# Substitutions in a Minibinder Against a Cohnella Protein

The target was a nucleotidyltransferase domain-containing protein from Cohnella.

Target sequence: MGTQVDFLVERCKAFAVILFGSAVKGQLRVDSDVDIAFLAHGQMSAYDRFMEAQRLSDLLKRDADLIDFSETSTVMQAQIVTTGKLLYDSEPSNRQKAFMVALKSYALLNEERAEIVKAFEKGPGG

Starting minibinder, the first parent: EEFEFFADFTREELQERGTKALKALQEGDATESDLLFFVFFTVAFNTGLGETFIKLAEKNKNLSEEQKDFVKNFKEVFQ

A model of the two together, with the target as the first chain:
Amino acid sequence: MGTQVDFLVERCKAFAVILFGSAVKGQLRVDSDVDIAFLAHGQMSAYDRFMEAQRLSDLLKRDADLIDFSETSTVMQAQIVTTGKLLYDSEPSNRQKAFMVALKSYALLNEERAEIVKAFEKGPGG
Amino acid sequence: EEFEFFADFTREELQERGTKALKALQEGDATESDLLFFVFFTVAFNTGLGETFIKLAEKNKNLSEEQKDFVKNFKEVFQ
């Protein structure tokens, strides 16, 4: 279990931790940022999350972005689910449901956009 | 300004991945990644295959405990 996982479990009460972004590609450069998402049952203010991201950055000796999965955008959730690497999962059922909800929301967003675009293309000026 | 996930998949890539996921499910060796992709594919294309997925999974007696839990969670999210 990695240092960032231990930090997030203790400090953020995370039950799941996902690495995403450039670090997942296995080519983490020495000065690359680390993008980490977590799931937790409690709420953490944006200020507290920012402060924990700074503490995590100090621990890792590089800039770390810390994202609460439940509070980020649908697009970001889908990116995390489809491209991320699961580092820790102590509640597989709750984590899977969160992933499925994210994919459902993302797909519905794209469906609505497609219908709006089609309506515009068939507008009265046709 | 990142990737447009939907625009990164060609129709052929989606069909290939969907076929692979269905085959893996029928053979009882689907990974969670296969199943999550199938969920995305089913909803993104509004295919009605979610109900078919549940029926196929419930007929397959060789599912692992993890796969059974996945199917249960899928039903809870999509009902």

Every structure and binding outcome here came from a computed prediction of the interface, not a measurement.

## Variant 1

The substitution Glu2 to Ile altered a binder loop residue with no stable target contact. Predicted binding was essentially unchanged, and the parent was kept. Ile2 rested against target Thr82, while binder Glu32 lost its hydrogen bond to target Gln96, so gain and loss may have cancelled.

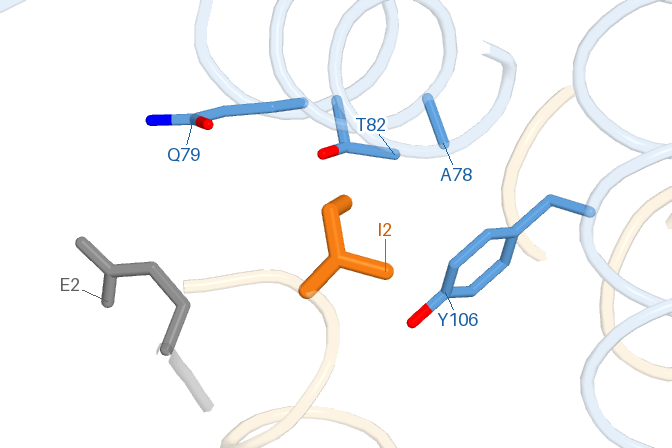
Glu2 to Ile with the parent overlaid on the new pose, showing the old side chain in gray, the new in orange, and target Ala78, Gln79, Thr82 and Tyr106 in blue. Here and below, any dashes link polar atoms that lie close in one sampled model; the text counts only contacts that most of the models share.

## Variant 2

Phe6 to Tyr was combined with Val77 to Tyr. Phe6, in helix 1, had made a backbone hydrogen bond to target Tyr106. Val77, in helix 5, had made one to target Lys104 and lain against Lys97, Met100 and Val101. The modelled interface deteriorated sharply, and neither substitution was kept. The binder could not be placed reliably; perhaps tyrosine crowded the valine's site, although neither change was isolated.

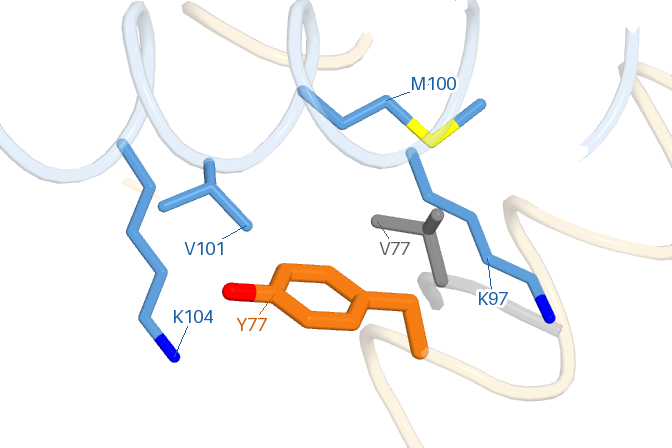
Val77 to Tyr beside target Lys97, Met100, Val101 and Lys104.

## Variant 3

Phe74 to Asn replaced a helix 5 ring that touched target Met100. Predicted binding was greatly reduced, so Phe74 stayed. No dependable binding mode emerged. A small polar amide probably could not replace the ring's hydrophobic packing, whether against methionine or within the binder.

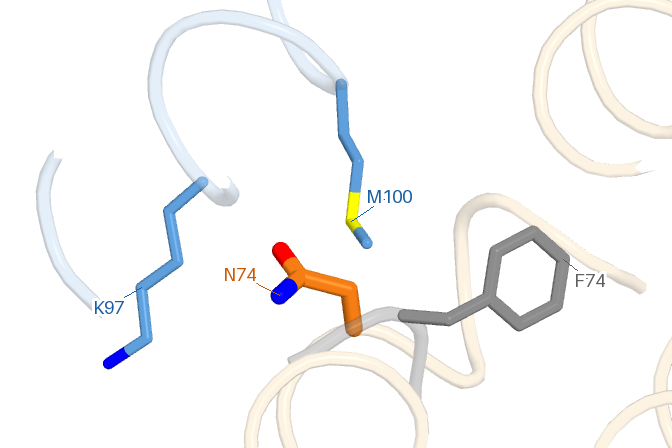
Phe74 to Asn, overlaid on the parent's pose, with target Lys97 and Met100.

## Variant 4

This variant paired Leu36 to Tyr with Phe78 to Glu. Leu36, in helix 3, had contacted target Phe99 and Leu103; Phe78, in helix 5, had contacted target Met100 and Lys104. The pair underperformed in silico and was dropped. Its placement was uncertain, and either added bulk or added charge could have disturbed these largely nonpolar contacts.

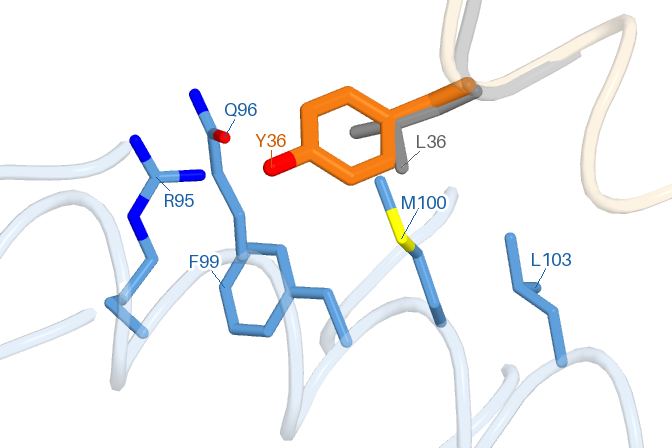
Leu36 to Tyr, overlaid on the parent's pose, near target Phe99, Met100 and Leu103.

## Variant 5

Phe78 to Glu was next made alone, removing the ring beside target Met100 and Lys104. The modelled interaction got weaker, and the parent remained. Although the new contacts were unresolved, this substitution evidently did harm without Tyr36. Any attraction to the lysine apparently failed to repay the lost hydrophobic surface.

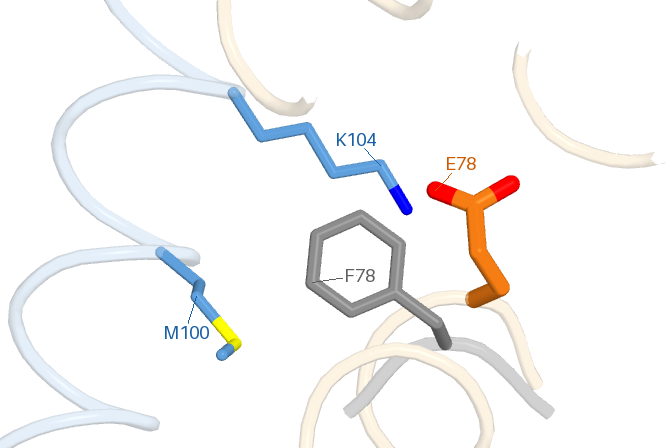
Phe78 to Glu with target Met100 and Lys104.

## Variant 6

Glu76 to Ile replaced the helix 5 residue that formed a salt bridge with target Lys97. The variant performed comparably in silico and was not adopted. Ile76 found no lasting partner, the binder shifted, and its Glu32 lost contact with target Gln96. The bridge therefore seemed dispensable, as solvent-exposed ion pairs often are.

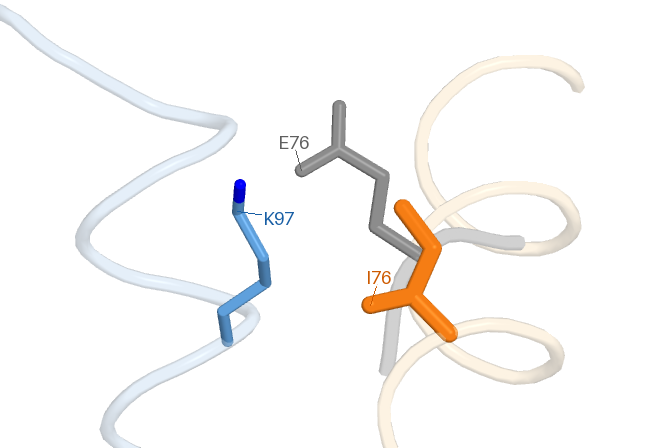
Glu76 to Ile with target Lys97.

## Variant 7

Glu32 to Thr accompanied Val77 to Glu. Glu32, in helix 3, had formed a salt bridge with target Arg95 and a hydrogen bond with Gln96; Val77 had touched target Lys97, Met100, Val101 and Lys104. Together they were expected to reduce affinity, and both were discarded. No clear complex was obtained. Losing the ion pair or placing charge against nonpolar residues might have been responsible.

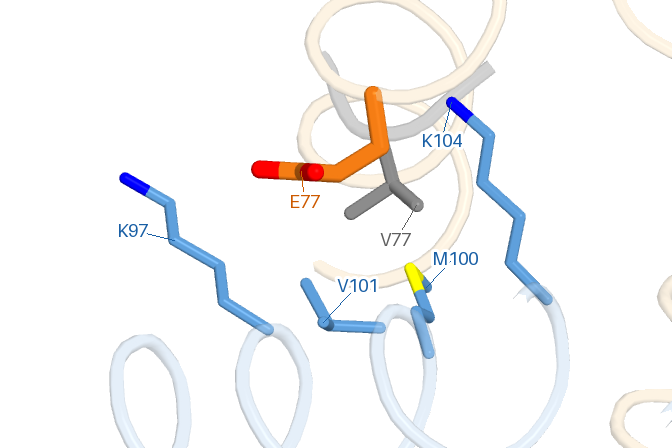
Val77 to Glu among target Lys97, Met100, Val101 and Lys104.

## Variant 8

Val77 to Glu and Phe78 to Tyr changed neighbours that both contacted target Met100 and Lys104. Predicted binding fell steeply, leaving the parent in place. The bound geometry was uncertain, but both substitutions added polar groups that would probably be costly to bury against methionine.

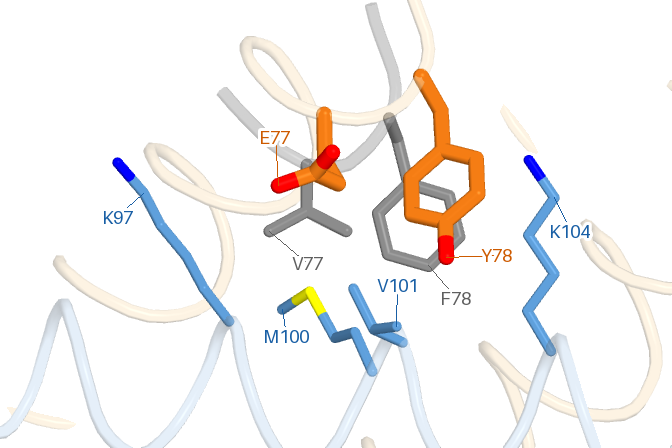
Val77 to Glu and Phe78 to Tyr with target Lys97, Met100, Val101 and Lys104.

## Variant 9

Asn73 to Gln lengthened a helix 5 side chain that hydrogen-bonded to target Ser93 and Gln96 and lay against Ser93, Lys97 and Met100. The modelled interface deteriorated, so Asn73 was retained. No trustworthy contacts could be read. Because glutamine preserves the amide, the result suggested that the group's exact position mattered.

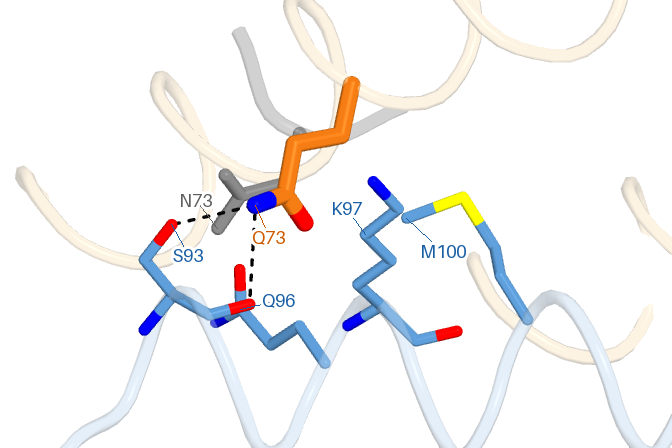
Asn73 to Gln with target Ser93, Gln96, Lys97 and Met100.

## Variant 10

Asp29 to Glu and Asn46 to Asp altered binder loop residues without persistent target contacts. Predicted binding stayed about level, and the parent was kept. Neither new residue engaged the target, which probably explained the tolerance, although the binder moved and its Glu32 parted from target Gln96.

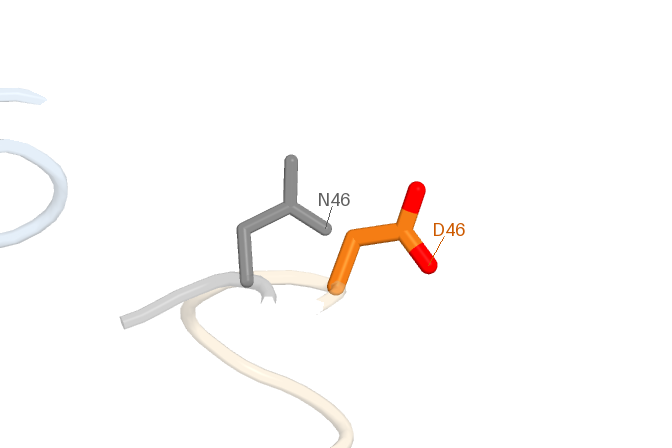
Asn46 to Asp, with the parent overlaid on the new pose and no target residue close enough to draw.

## Variant 11

Asn73 to Ser shortened the binder's hydrogen-bonding partner for target Ser93 and Gln96. This variant underperformed the parent in silico and was set aside. It yielded no reliable pose. With both longer and shorter polar replacements disfavored, asparagine appeared to offer the appropriate reach.

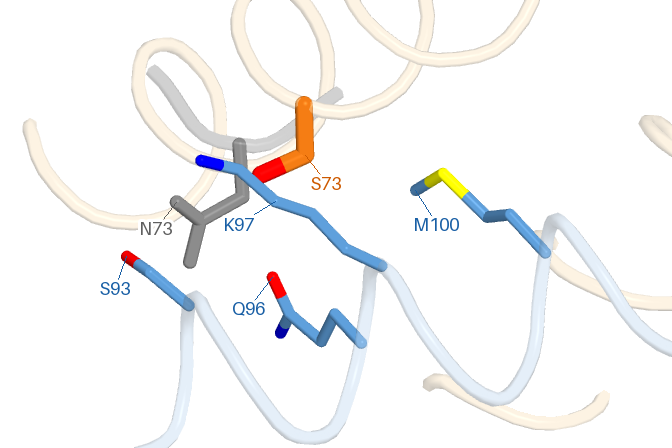
Asn73 to Ser with target Ser93, Gln96, Lys97 and Met100.

## Variant 12

Val77 to Ala and Phe78 to Met revisited the binder pair lying against target Met100 and Lys104. The modelled interaction weakened, and neither was carried forward. The contacts were unresolved. Both replacements were nonpolar, suggesting that size or shape also mattered at one or both positions.

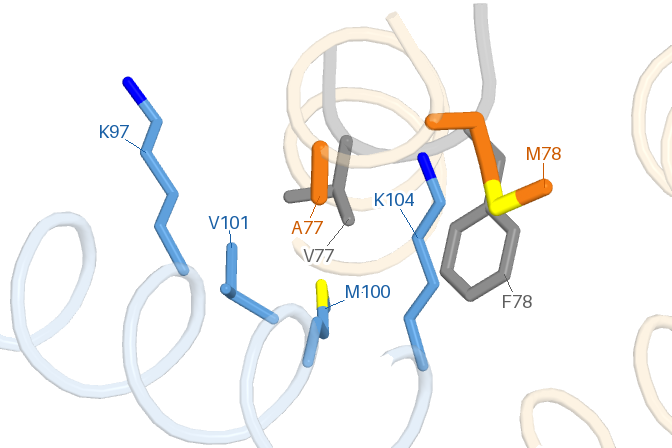
Val77 to Ala and Phe78 to Met with target Lys97, Met100, Val101 and Lys104.

## Variant 13

Val39 to Phe enlarged a helix 3 residue that only grazed target Leu103. Predicted binding was greatly improved, and this variant became the parent.

Phe39 reached target Met100, Leu103 and Lys104, and the binder shifted. Its Asp69 gained a hydrogen bond to target Ser93, its Asn73 gained one to that serine's backbone, and its Val77 settled against target Lys104. Some packing was lost, including that of binder Val43 against target Ala107. The ring probably filled space that valine had left open, between the hydrophobic side chains and the lysine's hydrocarbon stem.

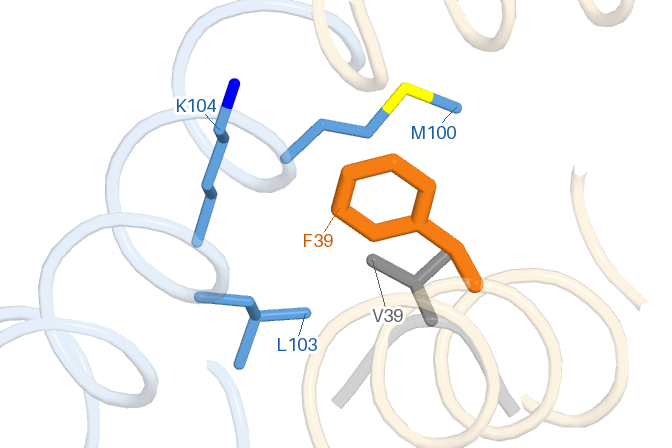
Val39 to Phe with target Met100, Leu103 and Lys104.

## Variant 14

Glu4 to Leu and Phe6 to Leu were made in helix 1, where the new parent's Glu4 brushed target Tyr106 and its Phe6 leaned against it. The modelled interaction was about as strong as before, so neither was adopted. In a shifted pose, Leu4 met target Arg113, and Leu6 met target Tyr106 and Asn110. The contacts did not explain why these additions brought no benefit.

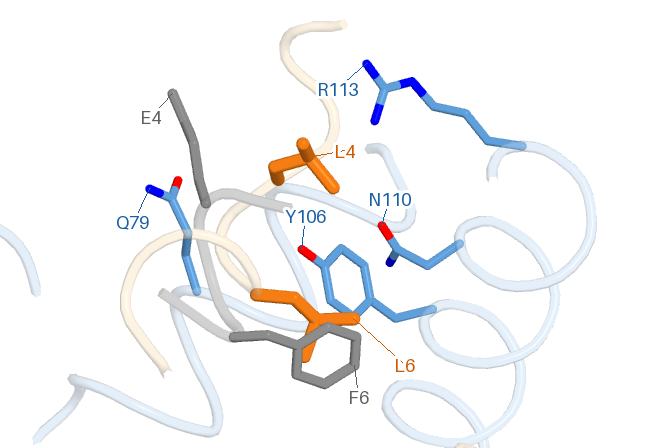
Glu4 to Leu and Phe6 to Leu with target Gln79, Tyr106, Asn110 and Arg113.

## Variant 15

Phe39 to Glu was paired with Glu76 to Asp. Phe39 had covered target Met100, Leu103 and Lys104, while Glu76 had packed and formed a salt bridge with target Lys97. The variant underperformed badly in silico and was rejected. No convincing complex was predicted. Since position 76 had tolerated isoleucine earlier, exchanging the ring for a charge was the likelier cause, though it was not tested alone.

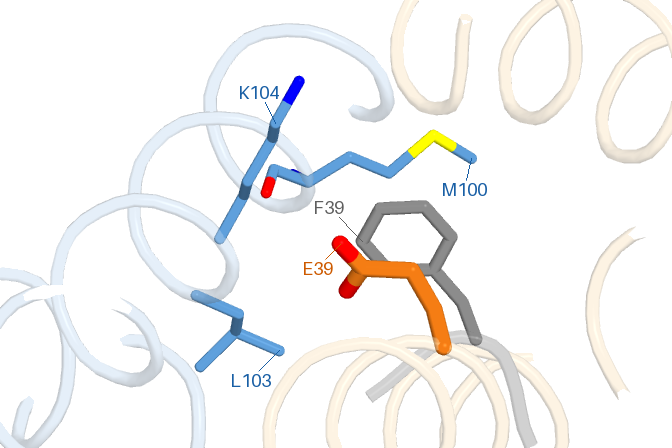
Phe39 to Glu with target Met100, Leu103 and Lys104.

## Variant 16

Glu2 to Asn and Phe5 to Asn changed the binder's amino-terminal region. Glu2 had no regular partner, whereas Phe5 touched target Thr82. The substitutions were expected to enhance affinity, and both entered the parent.

Neither asparagine held a target contact. Elsewhere, binder Leu36 gained packing with target Met100 and Phe120, and binder Phe37 with target Val117. Releasing a peripheral contact may have let helix 3 seat more fully, but neither substitution could be credited separately.

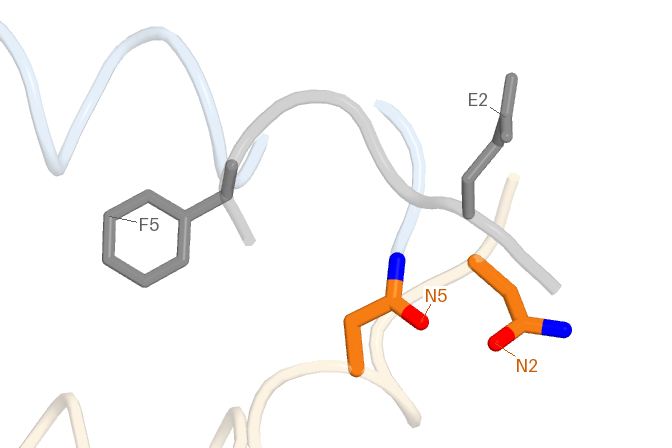
Glu2 to Asn and Phe5 to Asn, with the previous parent overlaid on the new pose and no target residue close enough to draw.

## Variant 17

Phe37 to Tyr was combined with Phe70 to Met. Phe37, in helix 3, had rested on target Val117 and Phe120, and Phe70, in helix 5, on target Gln96 and Met100. Predicted binding was reduced, and the parent was retained.

Tyr37 no longer held the target, and Met70 only skimmed the former partners of Phe70. Binder Leu36 and Phe40 lost target Phe120 and Ile116, respectively, and binder Ala44 lost its backbone hydrogen bond to target Arg113. New packing against target Gln96 and Lys97 did not compensate. The added hydroxyl, the missing ring or both may have loosened the fit.

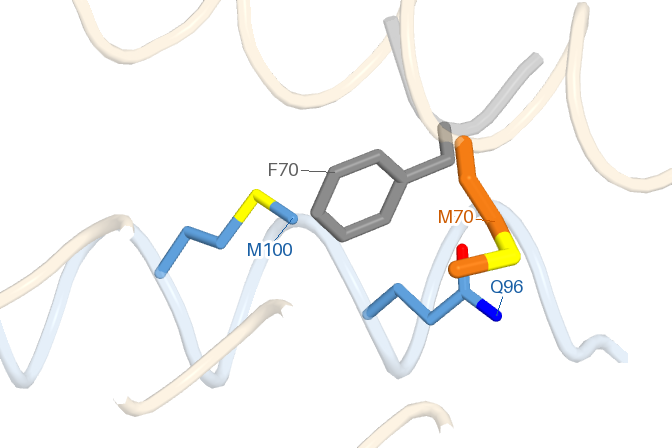
Phe70 to Met with target Gln96 and Met100.

## What the target wants from a binder

The best design was variant 16, carrying Glu2 to Asn, Phe5 to Asn and Val39 to Phe. It far outperformed the starting design in silico, and its interface was predicted with confidence.

Final sequence: ENFENFADFTREELQERGTKALKALQEGDATESDLLFFFFFTVAFNTGLGETFIKLAEKNKNLSEEQKDFVKNFKEVFQ

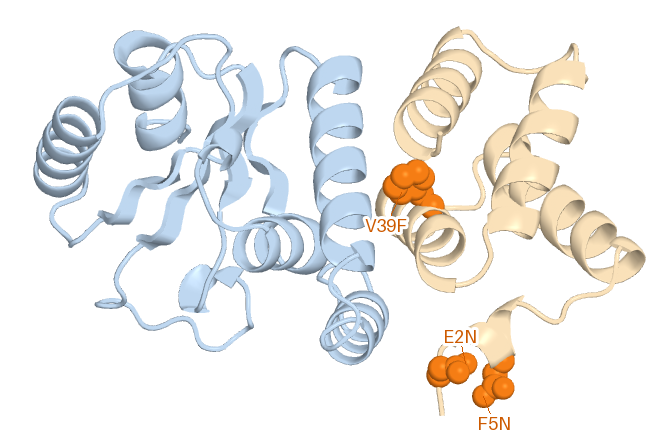
The final complex, with the target pale blue, the binder pale orange and side chains differing from the start as orange spheres.

The predictions favored a hydrophobic face on binder helices 3 and 5. The clearest gain came from phenylalanine at position 39, against target Met100, Leu103 and Lys104. Binder Leu36, Phe37 and Phe40 extended this face toward target Ile116, Val117 and Phe120, while binder Phe70 and Val77 helped cover target Met100. Large nonpolar residues were also preferred at binder positions 74 and 78 in the starting design, although neither was among the final contacts.

Among the polar contacts, the models favored asparagine at binder position 73, hydrogen-bonded to target Ser93 and Gln96. Binder Glu32 and Glu76 paired with target Arg95 and Lys97, though the latter bridge seemed optional, as did target contacts from helix 1.

The predictions argued against introducing polarity or charge into the hydrophobic face, resizing Asn73, or assuming that extra peripheral contacts would strengthen binding.